Substitutions in a nanobody designed against a bacterial cytochrome c

The target was a cytochrome c from Pseudomonadota, possibly a single domain of the protein.

Target sequence: MRAGWLSASIALLMPTPVLAGTGDVGRQLYEQRCAICHGADLRGTGPLAHKSNPPTIDLTAPPFRRRLATYPGVIVASVVLRPNGDLIPRVLRENNVHIPPHRWTADDLRAVDAYIRGYLRQHR

The starting binder was a 125-residue nanobody: QVQLQESGGGLVQPGGSLRLSCAASGFTISSYLTGWFRQAPGKEREFVAASISLFSVTNYADSVKGRFTISTDNAKNTVYLQMNSLNSGDTAVYYCAAPEELVPIRYFQEEATYWGQGTQVTVSS

Predicted starting complex, target first:
């Protein structure tokens, strides 16, 4: 008696779903308003990083991670407590960079805070 | 309609403590910059403290750091100012304030739309 039935299961290599999530509001706000100093990698590598005084910090380094742990509001505070609410205007003007003022909503602040925190978790 | 109402002022001795309250109605304080200003007789109104409780943001005038603590009770929609180690320089009318939308703290006084009527704090001489 021979009943050799080979079930050839076609293993469909399903591509992972392509998510349209690359339009994250938090990432877009960070790139538009923070990355010119902090860089796309959050390491203080942006083209204007060396123009600030004090120098632009590395957000991925242990000193900032400790500050974030002890002051959970530090990212939002860095946005809303600045004298002009956003960036250092003198550095921008001297480098011919125009970034229009942004009306920060609570949702926008939550979005940029979540983006930075998510990046730090992913890039330990 | 948006309203802010302060309470808890009074007469205290130097070194004493008071807690001020600001009850808000008509908006949710946790998502907005809310804070305290004060005005002593013959002086301009000055910033004391502010918070955005949703984001755990607080800020204090240098003259009150370490002595005053701002906090919120979101269930009561109320902001508090705990004032410890009071001295004669703290004698003033204290006002609660909020802008209609989030603004940088530098513009808080100029952009505040809502003000309470004030509560008097007097530190005895």
């Amino acid at each position: 008696m021979r009943a050799g039935w080979l079930s050839a299961s076609i293993a469909l290599l399903m591509p992972t779903p392509v998510l349209a999530g690359t339009g994250d509001v938090g990432r877009q706000l960070y790139e538009q308003r923070c990355a010119i100093c902090h860089g796309a990698d959050l390491r203080g590598t942006g083209p204007l990083a060396h123009k600030s005084n004090p120098p632009t910090i590395d957000l991925t380094a242990p000193p900032f991670r400790r500050r974030l742990a002890t002051y959970p509001g530090v990212i939002v505070a860095s946005v809303v407590l600045r004298p002009n609410g956003d960036l250092i205007p003198r550095v921008l003007r001297e480098n011919n960079v125009h970034i229009p003022p942004h009306r920060w909503t609570a949702d926008d602040l939550r979005a940029v805070d979540a983006y930075i925190r998510g990046y730090l978790r992913q890039h330990r | 309609q948006v309203q802010l109402q302060e309470s808890g002022g009074g007469l205290v001795q130097p070194g004493g403590s008071l807690r001020l309250s600001c009850a808000a109605s008509g908006f949710t304080i946790s998502s907005y910059l809310t804070g305290w200003f004060r005005q002593a007789p013959g002086k301009e109104r000055e910033f004391v403290a502010a918070s955005i409780s949703l984001f755990s943001v607080t800020n204090y005038a240098d003259s009150v750091k370490g002595r005053f603590t701002i906090s919120t009770d979101n269930a009561k929609n109320t902001v508090y100012l705990q004032m410890n180690s009071l001295n004669s320089g703290d004698t003033a009318v204290y006002y609660c304030a909020a802008p209609e939308e989030l603004v940088p703290i530098r513009y808080f006084q100029e952009e505040a739309t809502y003000w309470g009527q004030g509560t008097q704090v007097t530190v005895s001489s």

The site comprised two stretches of the target, Tyr71 to Gly85 and His102 to Arg110, each part helix and part loop. All structures and changes in binding described here were computed by modelling and scoring the interface, not measured. Both chains are numbered sequentially, without an antibody numbering scheme. Each nanobody mutant was made from, and compared with, the best design up to that point, called the reference.

The mutant F55L/S56D/L102Y/P104E was predicted to bind more weakly than the starting nanobody. It altered both CDR2 and CDR3, but neither design could be placed reliably on the target, so contacts offered no explanation. The starting sequence remained the reference.

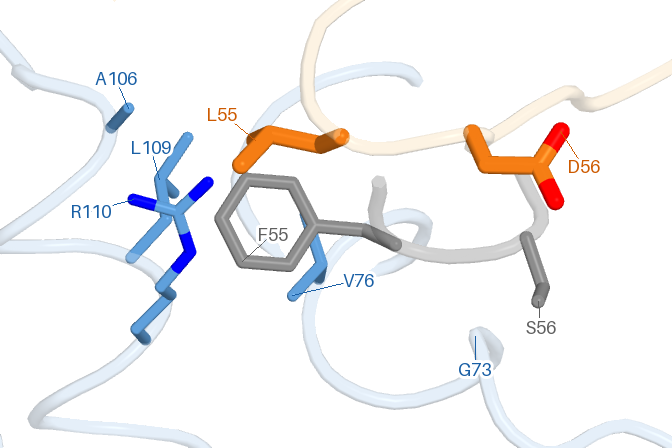
F55L and S56D are shown with target Val76, Ala106, Leu109 and Arg110, with old side chains in gray, new ones in orange and target residues in blue. Throughout, dashed lines are the polar contacts of just the one model drawn; the text follows the consensus of the predictions, so the two can differ.

The single substitution L54E, in CDR2, was expected to enhance affinity greatly. The complex now had a well-defined pose, in which the new Glu54 formed a salt bridge with Arg110 on a target helix. Leucine cannot pair with a positive charge, and the carboxylate probably helped fix the nanobody in place. This mutant became the reference.

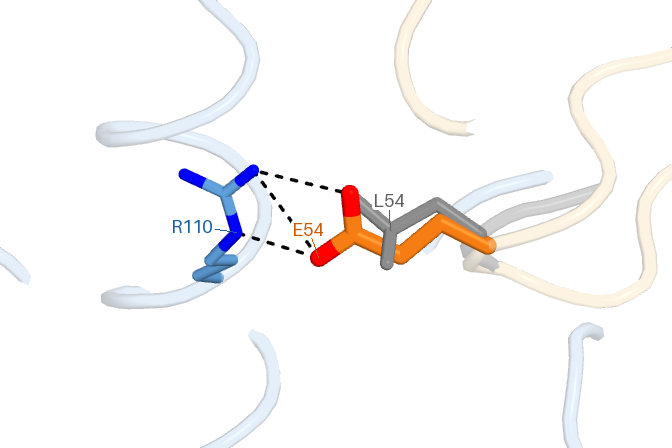
L54E is shown with target Arg110.

With L33Q/R106P, the model predicted tighter binding. In CDR3, Arg106 had rested against target Pro83 alone, whereas Pro106 lay along target Leu81, Arg82 and Pro83. The neighboring Tyr107 gained packing against Pro83 and a hydrogen bond to its backbone. Nanobody Ser31 lost a hydrogen bond to target Arg110, and nanobody Pro104 left target Gly85. Proline restricts the backbone and may have shaped CDR3 to fit the target loop, although L33Q, which made no persistent contact in CDR1, could also have contributed. Both substitutions were kept.

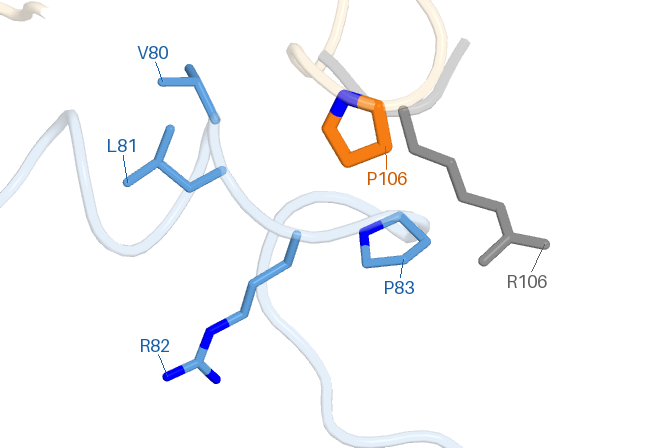
R106P is shown with target Val80, Leu81, Arg82 and Pro83.

A large loss of affinity was predicted for E54D/F55M/V57I/T58I, and it was discarded. In the reference, alongside the Glu54 salt bridge, nanobody Phe55 sat against a largely hydrophobic patch of target Val76, Ala106, Leu109 and Arg110. Nanobody Val57 met target Gly73, Val76 and Ala77, while Thr58 only grazed target Tyr71. The mutant had no dependable pose. Aspartate's shorter reach, the missing aromatic ring and the extra bulk at position 57 were all possible causes.

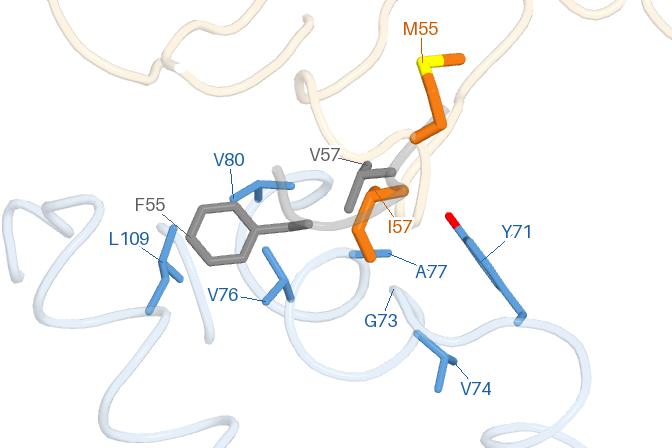
V57I and F55M are overlaid on the reference pose, near target Gly73, Val76, Ala77 and Leu109.

F55I/T58G/L102F was also expected to bind far more weakly and was not kept. Both Phe55 and CDR3 Leu102 had contacted target Leu109, and after the exchange no clear pose remained. The replacements were still hydrophobic, suggesting that shape mattered here, though glycine at position 58 might also have loosened CDR2.

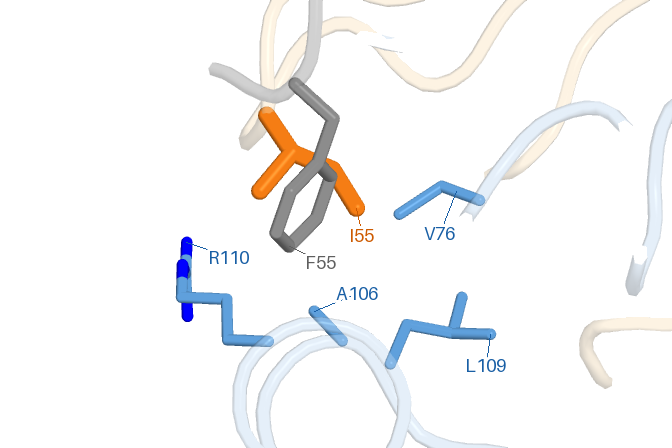
F55I is shown with target Val76, Ala106, Leu109 and Arg110.

The mutant S31T/S56G/Y107R/E111K was expected to enhance affinity and became the reference. Its contacts did not readily explain the gain. Arg107 only brushed target Pro83, giving up the tyrosine's packing and hydrogen bond, while nanobody Pro104 gained contact with Pro83. Nanobody position 56 stayed at the fringe near target Tyr71, and positions 31 and 111 had no lasting contact before or after.

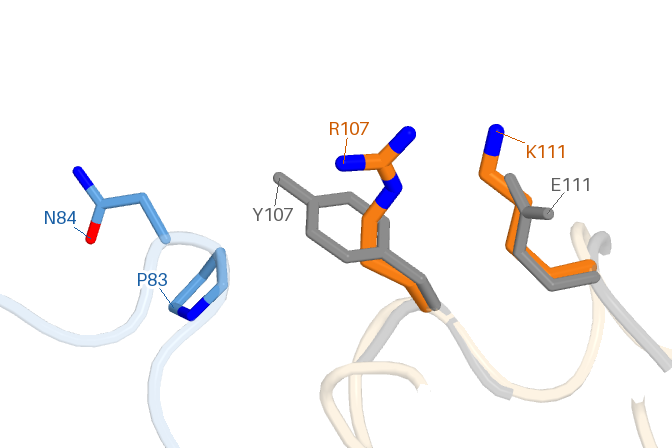
Y107R and E111K are shown with target Pro83 and Asn84.

For I52V/E100R, predicted affinity fell sharply, and the reference stood. Ile52 in CDR2 had touched target Val80, which the shorter valine did not reach. Nanobody Val57 gained contact with target Leu81, but in CDR3 Pro104 lost target Pro83 and Pro106 lost Leu81. Position 100 made no consistent contact in either form, yet reversing its charge may have been unfavorable at such an arginine-rich site.

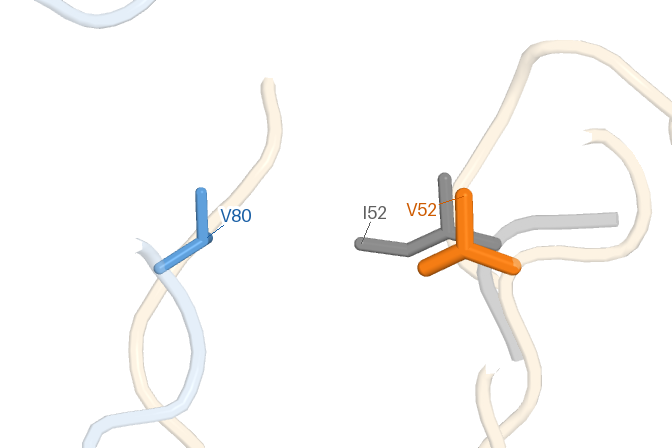
I52V is shown with target Val80.

F55T/I105M was predicted to bind much more weakly and was rejected. The nanobody adopted a different pose, with Thr55 against target Gly73, Val74 and Ala77, away from the patch Phe55 had occupied. In CDR3, Met105 retained the main-chain hydrogen bond to target Val80 and the contact with Leu81, but lost isoleucine's packing on Val80. A small polar threonine was probably a poor substitute for the ring, although its effect could not be separated from that of methionine.

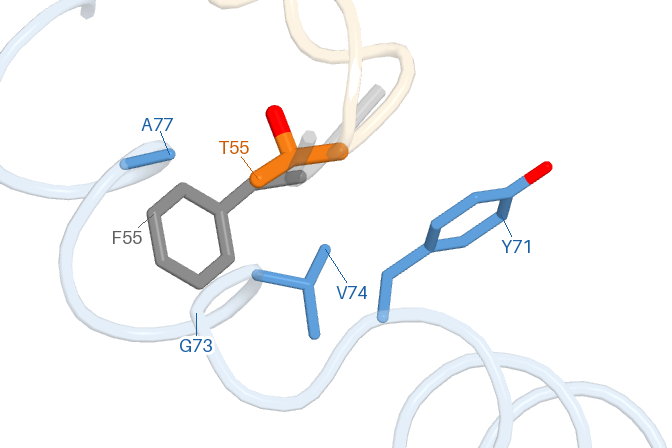
F55T is shown near target Tyr71, Gly73, Val74 and Ala77, with the old binder overlaid on the new pose.

The pair F55W/P106V was expected to reduce affinity greatly and was likewise dropped. Trp55 contacted the same target residues as phenylalanine had, whereas Val106 kept only a light touch on target Pro83 in place of proline's packing along Leu81 to Pro83. The visible loss therefore lay in CDR3, but the larger indole may also have fitted less well.

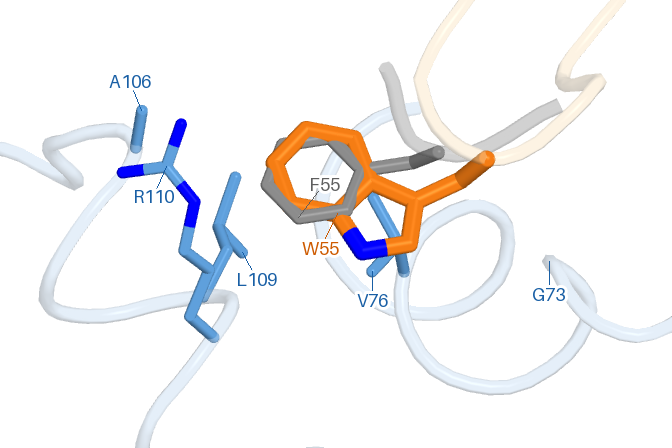
F55W is shown with target Gly73, Val76, Ala106, Leu109 and Arg110.

Weaker binding was predicted for L102N/P104D/P106I, leaving the reference unchanged. The pose shifted. Nanobody Asn102 traded packing on target Leu109 for a backbone hydrogen bond to target Arg103. Nanobody Asp104 left target Pro83 to pack on Arg103 and hydrogen-bond to the backbone of target Trp104, while Ile106 moved to target Val80 and Trp104. Nanobody Ile105 followed, exchanging target Val80 and Leu81 for Trp104 and Ala106, and nanobody Glu101 lost its salt bridge with Arg103. Removing both prolines may have let CDR3 slip into a poorer arrangement.

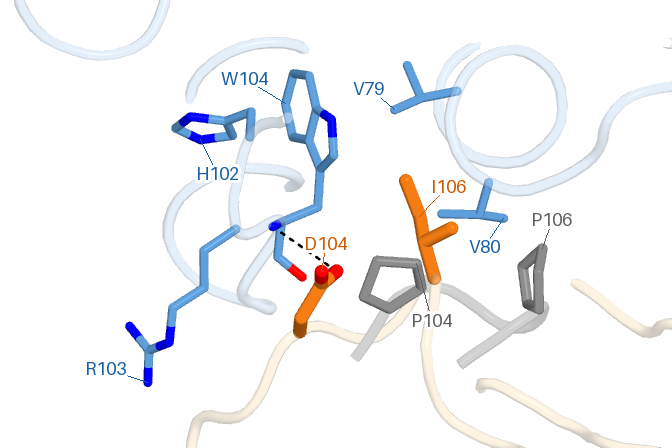
P106I and P104D are shown near target Val80, His102, Arg103 and Trp104, with the old binder overlaid on the new pose.

The mutant F55Y/N59A/E101D/P106Q was expected to bind far more weakly and was set aside. It changed the ring at position 55, the proline at 106, Asn59, which had rested on target Leu81, and Glu101, the partner of target Arg103. No reliable pose emerged. Tyrosine's hydroxyl might have suited the hydrophobic patch poorly, or aspartate might have fallen short of the arginine, but no single cause could be assigned.

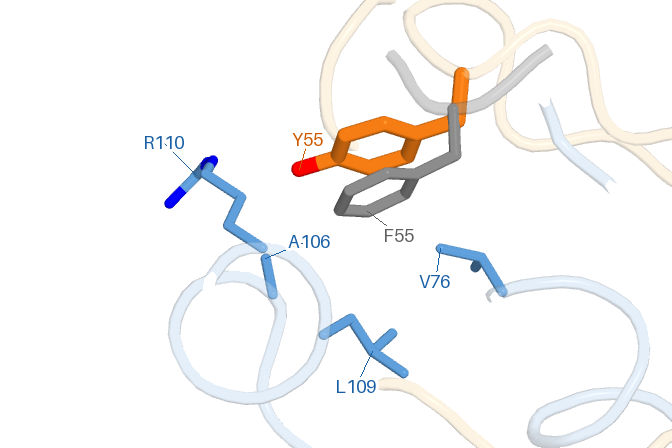
F55Y is overlaid on the reference pose, near target Val76, Ala106, Leu109 and Arg110.

Q33E/I52V/P99S was predicted to bind more tightly and became the reference. In a shifted pose, nanobody residues gathered around target Leu81: Glu33 and Val57 gained packing on it, Val52 moved to it from target Val80, and Asn59 hydrogen-bonded to its backbone. Nanobody Thr31 reached target Ala106. In CDR3, Pro104 and Pro106 lost contact with target Pro83 and Leu81, respectively, and the main-chain hydrogen bond of Ile105 moved from target Val80 to Arg82. Position 99 had no stable contact before or after, but serine may have allowed CDR3 to resettle. Since I52V had also appeared in an unfavorable mutant, its effect seemed to depend on its companions.

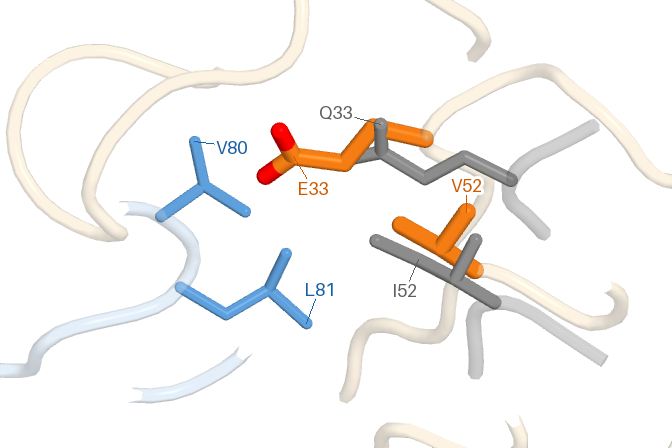
I52V and Q33E are shown with target Val80 and Leu81.

On its own, I105L was expected to reduce affinity sharply, and it was not retained. Ile105 had packed along target Leu81, Arg82 and Pro83 while bonding to the Arg82 backbone, whereas leucine merely grazed target Val80. Nanobody Glu33 lost its packing on Leu81, Val103 its main-chain hydrogen bond to Leu81, and Pro106 its contact with Pro83. Isoleucine branches at the beta carbon and favors an extended backbone, which probably helped CDR3 pair with the target loop. Neither leucine nor the methionine tried earlier has that branch.

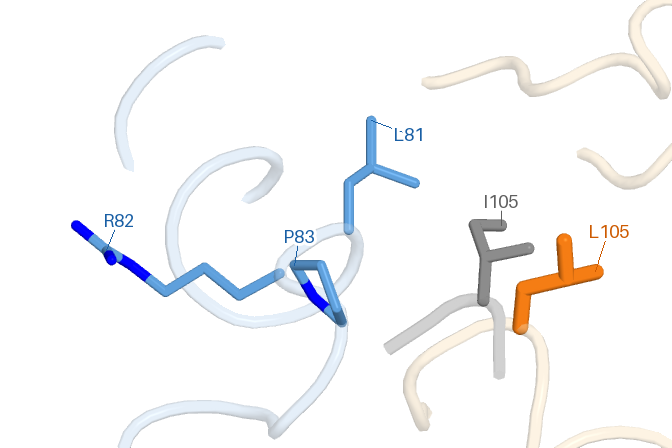
I105L is shown with target Leu81, Arg82 and Pro83.

Much weaker binding was predicted for F55L/L102N/P104A/P106E, so the reference was kept. Nanobody Leu102 had packed against target Val80, Thr105, Ala106 and Leu109, with a main-chain hydrogen bond to target Trp104. Nanobody Pro104 had covered target Arg82 and Gly85, and Pro106 had covered Pro83 and Gly85. Without these side chains and the Phe55 ring, the pose became uncertain, plausibly because nonpolar packing and loop rigidity were lost together.

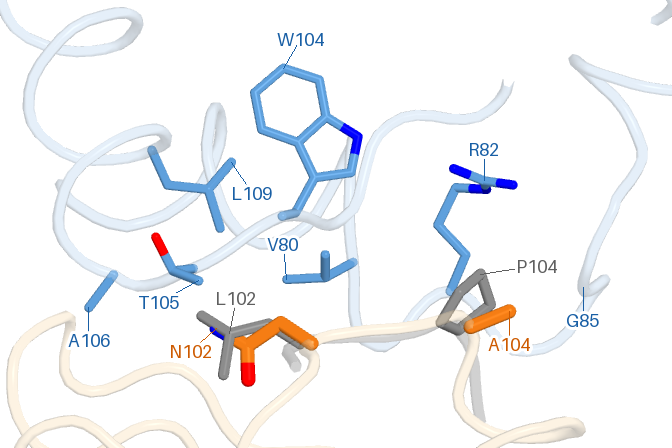
L102N and P104A are overlaid on the reference pose, near target Val80, Arg82, Gly85, Ala106 and Leu109.

E54W/T58W/E101L was expected to reduce affinity greatly and was discarded. Nanobody Glu54 and Glu101 had formed salt bridges with target Arg110 and Arg103, respectively, while Thr58 lay at the edge of target Leu81. The mutant could not be positioned with confidence. Removing the arginines' acidic partners was a likely cause, though the bulk of the tryptophans may have contributed.

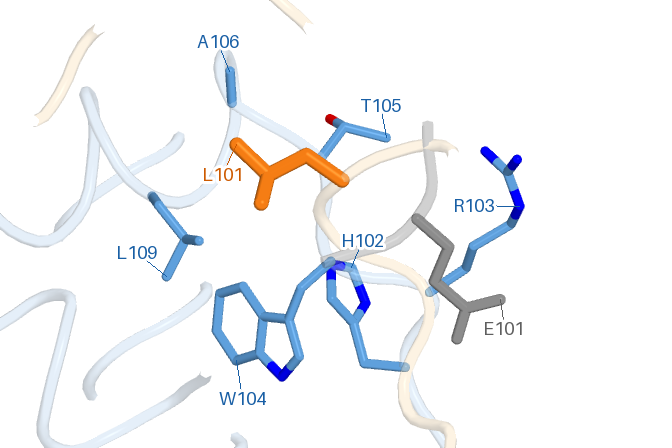
E101L is overlaid on the reference pose, near target His102, Arg103, Trp104 and Leu109.

The best design overall was the Q33E/I52V/P99S mutant, which had a confidently modelled interface and was predicted to bind far more tightly than the starting nanobody. Its accumulated substitutions were S31T/L33E/I52V/L54E/S56G/P99S/R106P/Y107R/E111K.

Final sequence: QVQLQESGGGLVQPGGSLRLSCAASGFTISTYETGWFRQAPGKEREFVAASVSEFGVTNYADSVKGRFTISTDNAKNTVYLQMNSLNSGDTAVYYCAASEELVPIPRFQEKATYWGQGTQVTVSS

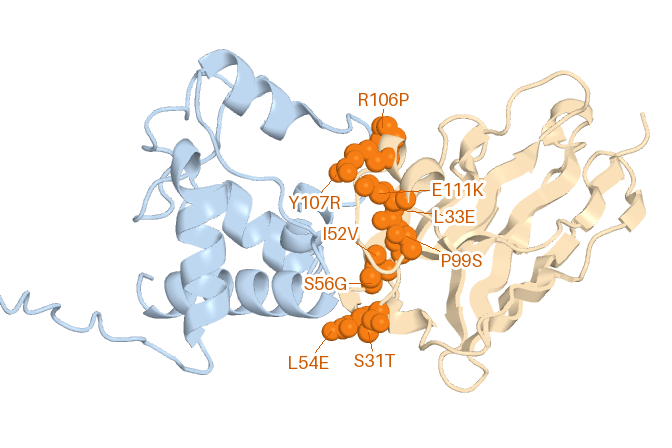
The final complex is shown with the target in pale blue, the nanobody in pale orange and side chains that differ from the start as orange spheres.

The predictions favored a binder that paired acidic side chains with the target's arginines: Glu54 with Arg110, and Glu100 and Glu101 with Arg103. They favored nonpolar packing between those charges, with nanobody Phe55 against target Val76, Ala106, Leu109 and Arg110, and nanobody Leu102 beside it. Along the target loop from Leu81 to Gly85, they favored main-chain hydrogen bonds from nanobody Val103 and the beta-branched Ile105, with Pro104 and Pro106 providing rigid packing, while nanobody Glu33, Val52, Val57 and Asn59 surrounded target Leu81.

The changes to avoid, according to the model, were removing or shortening the salt-bridging glutamates and replacing Phe55, Leu102, Ile105 or either CDR3 proline at 104 and 106, even with similar residues. Only Glu54 and Ile105 were tested through single substitutions; the other preferences were inferred from contacts and combined changes.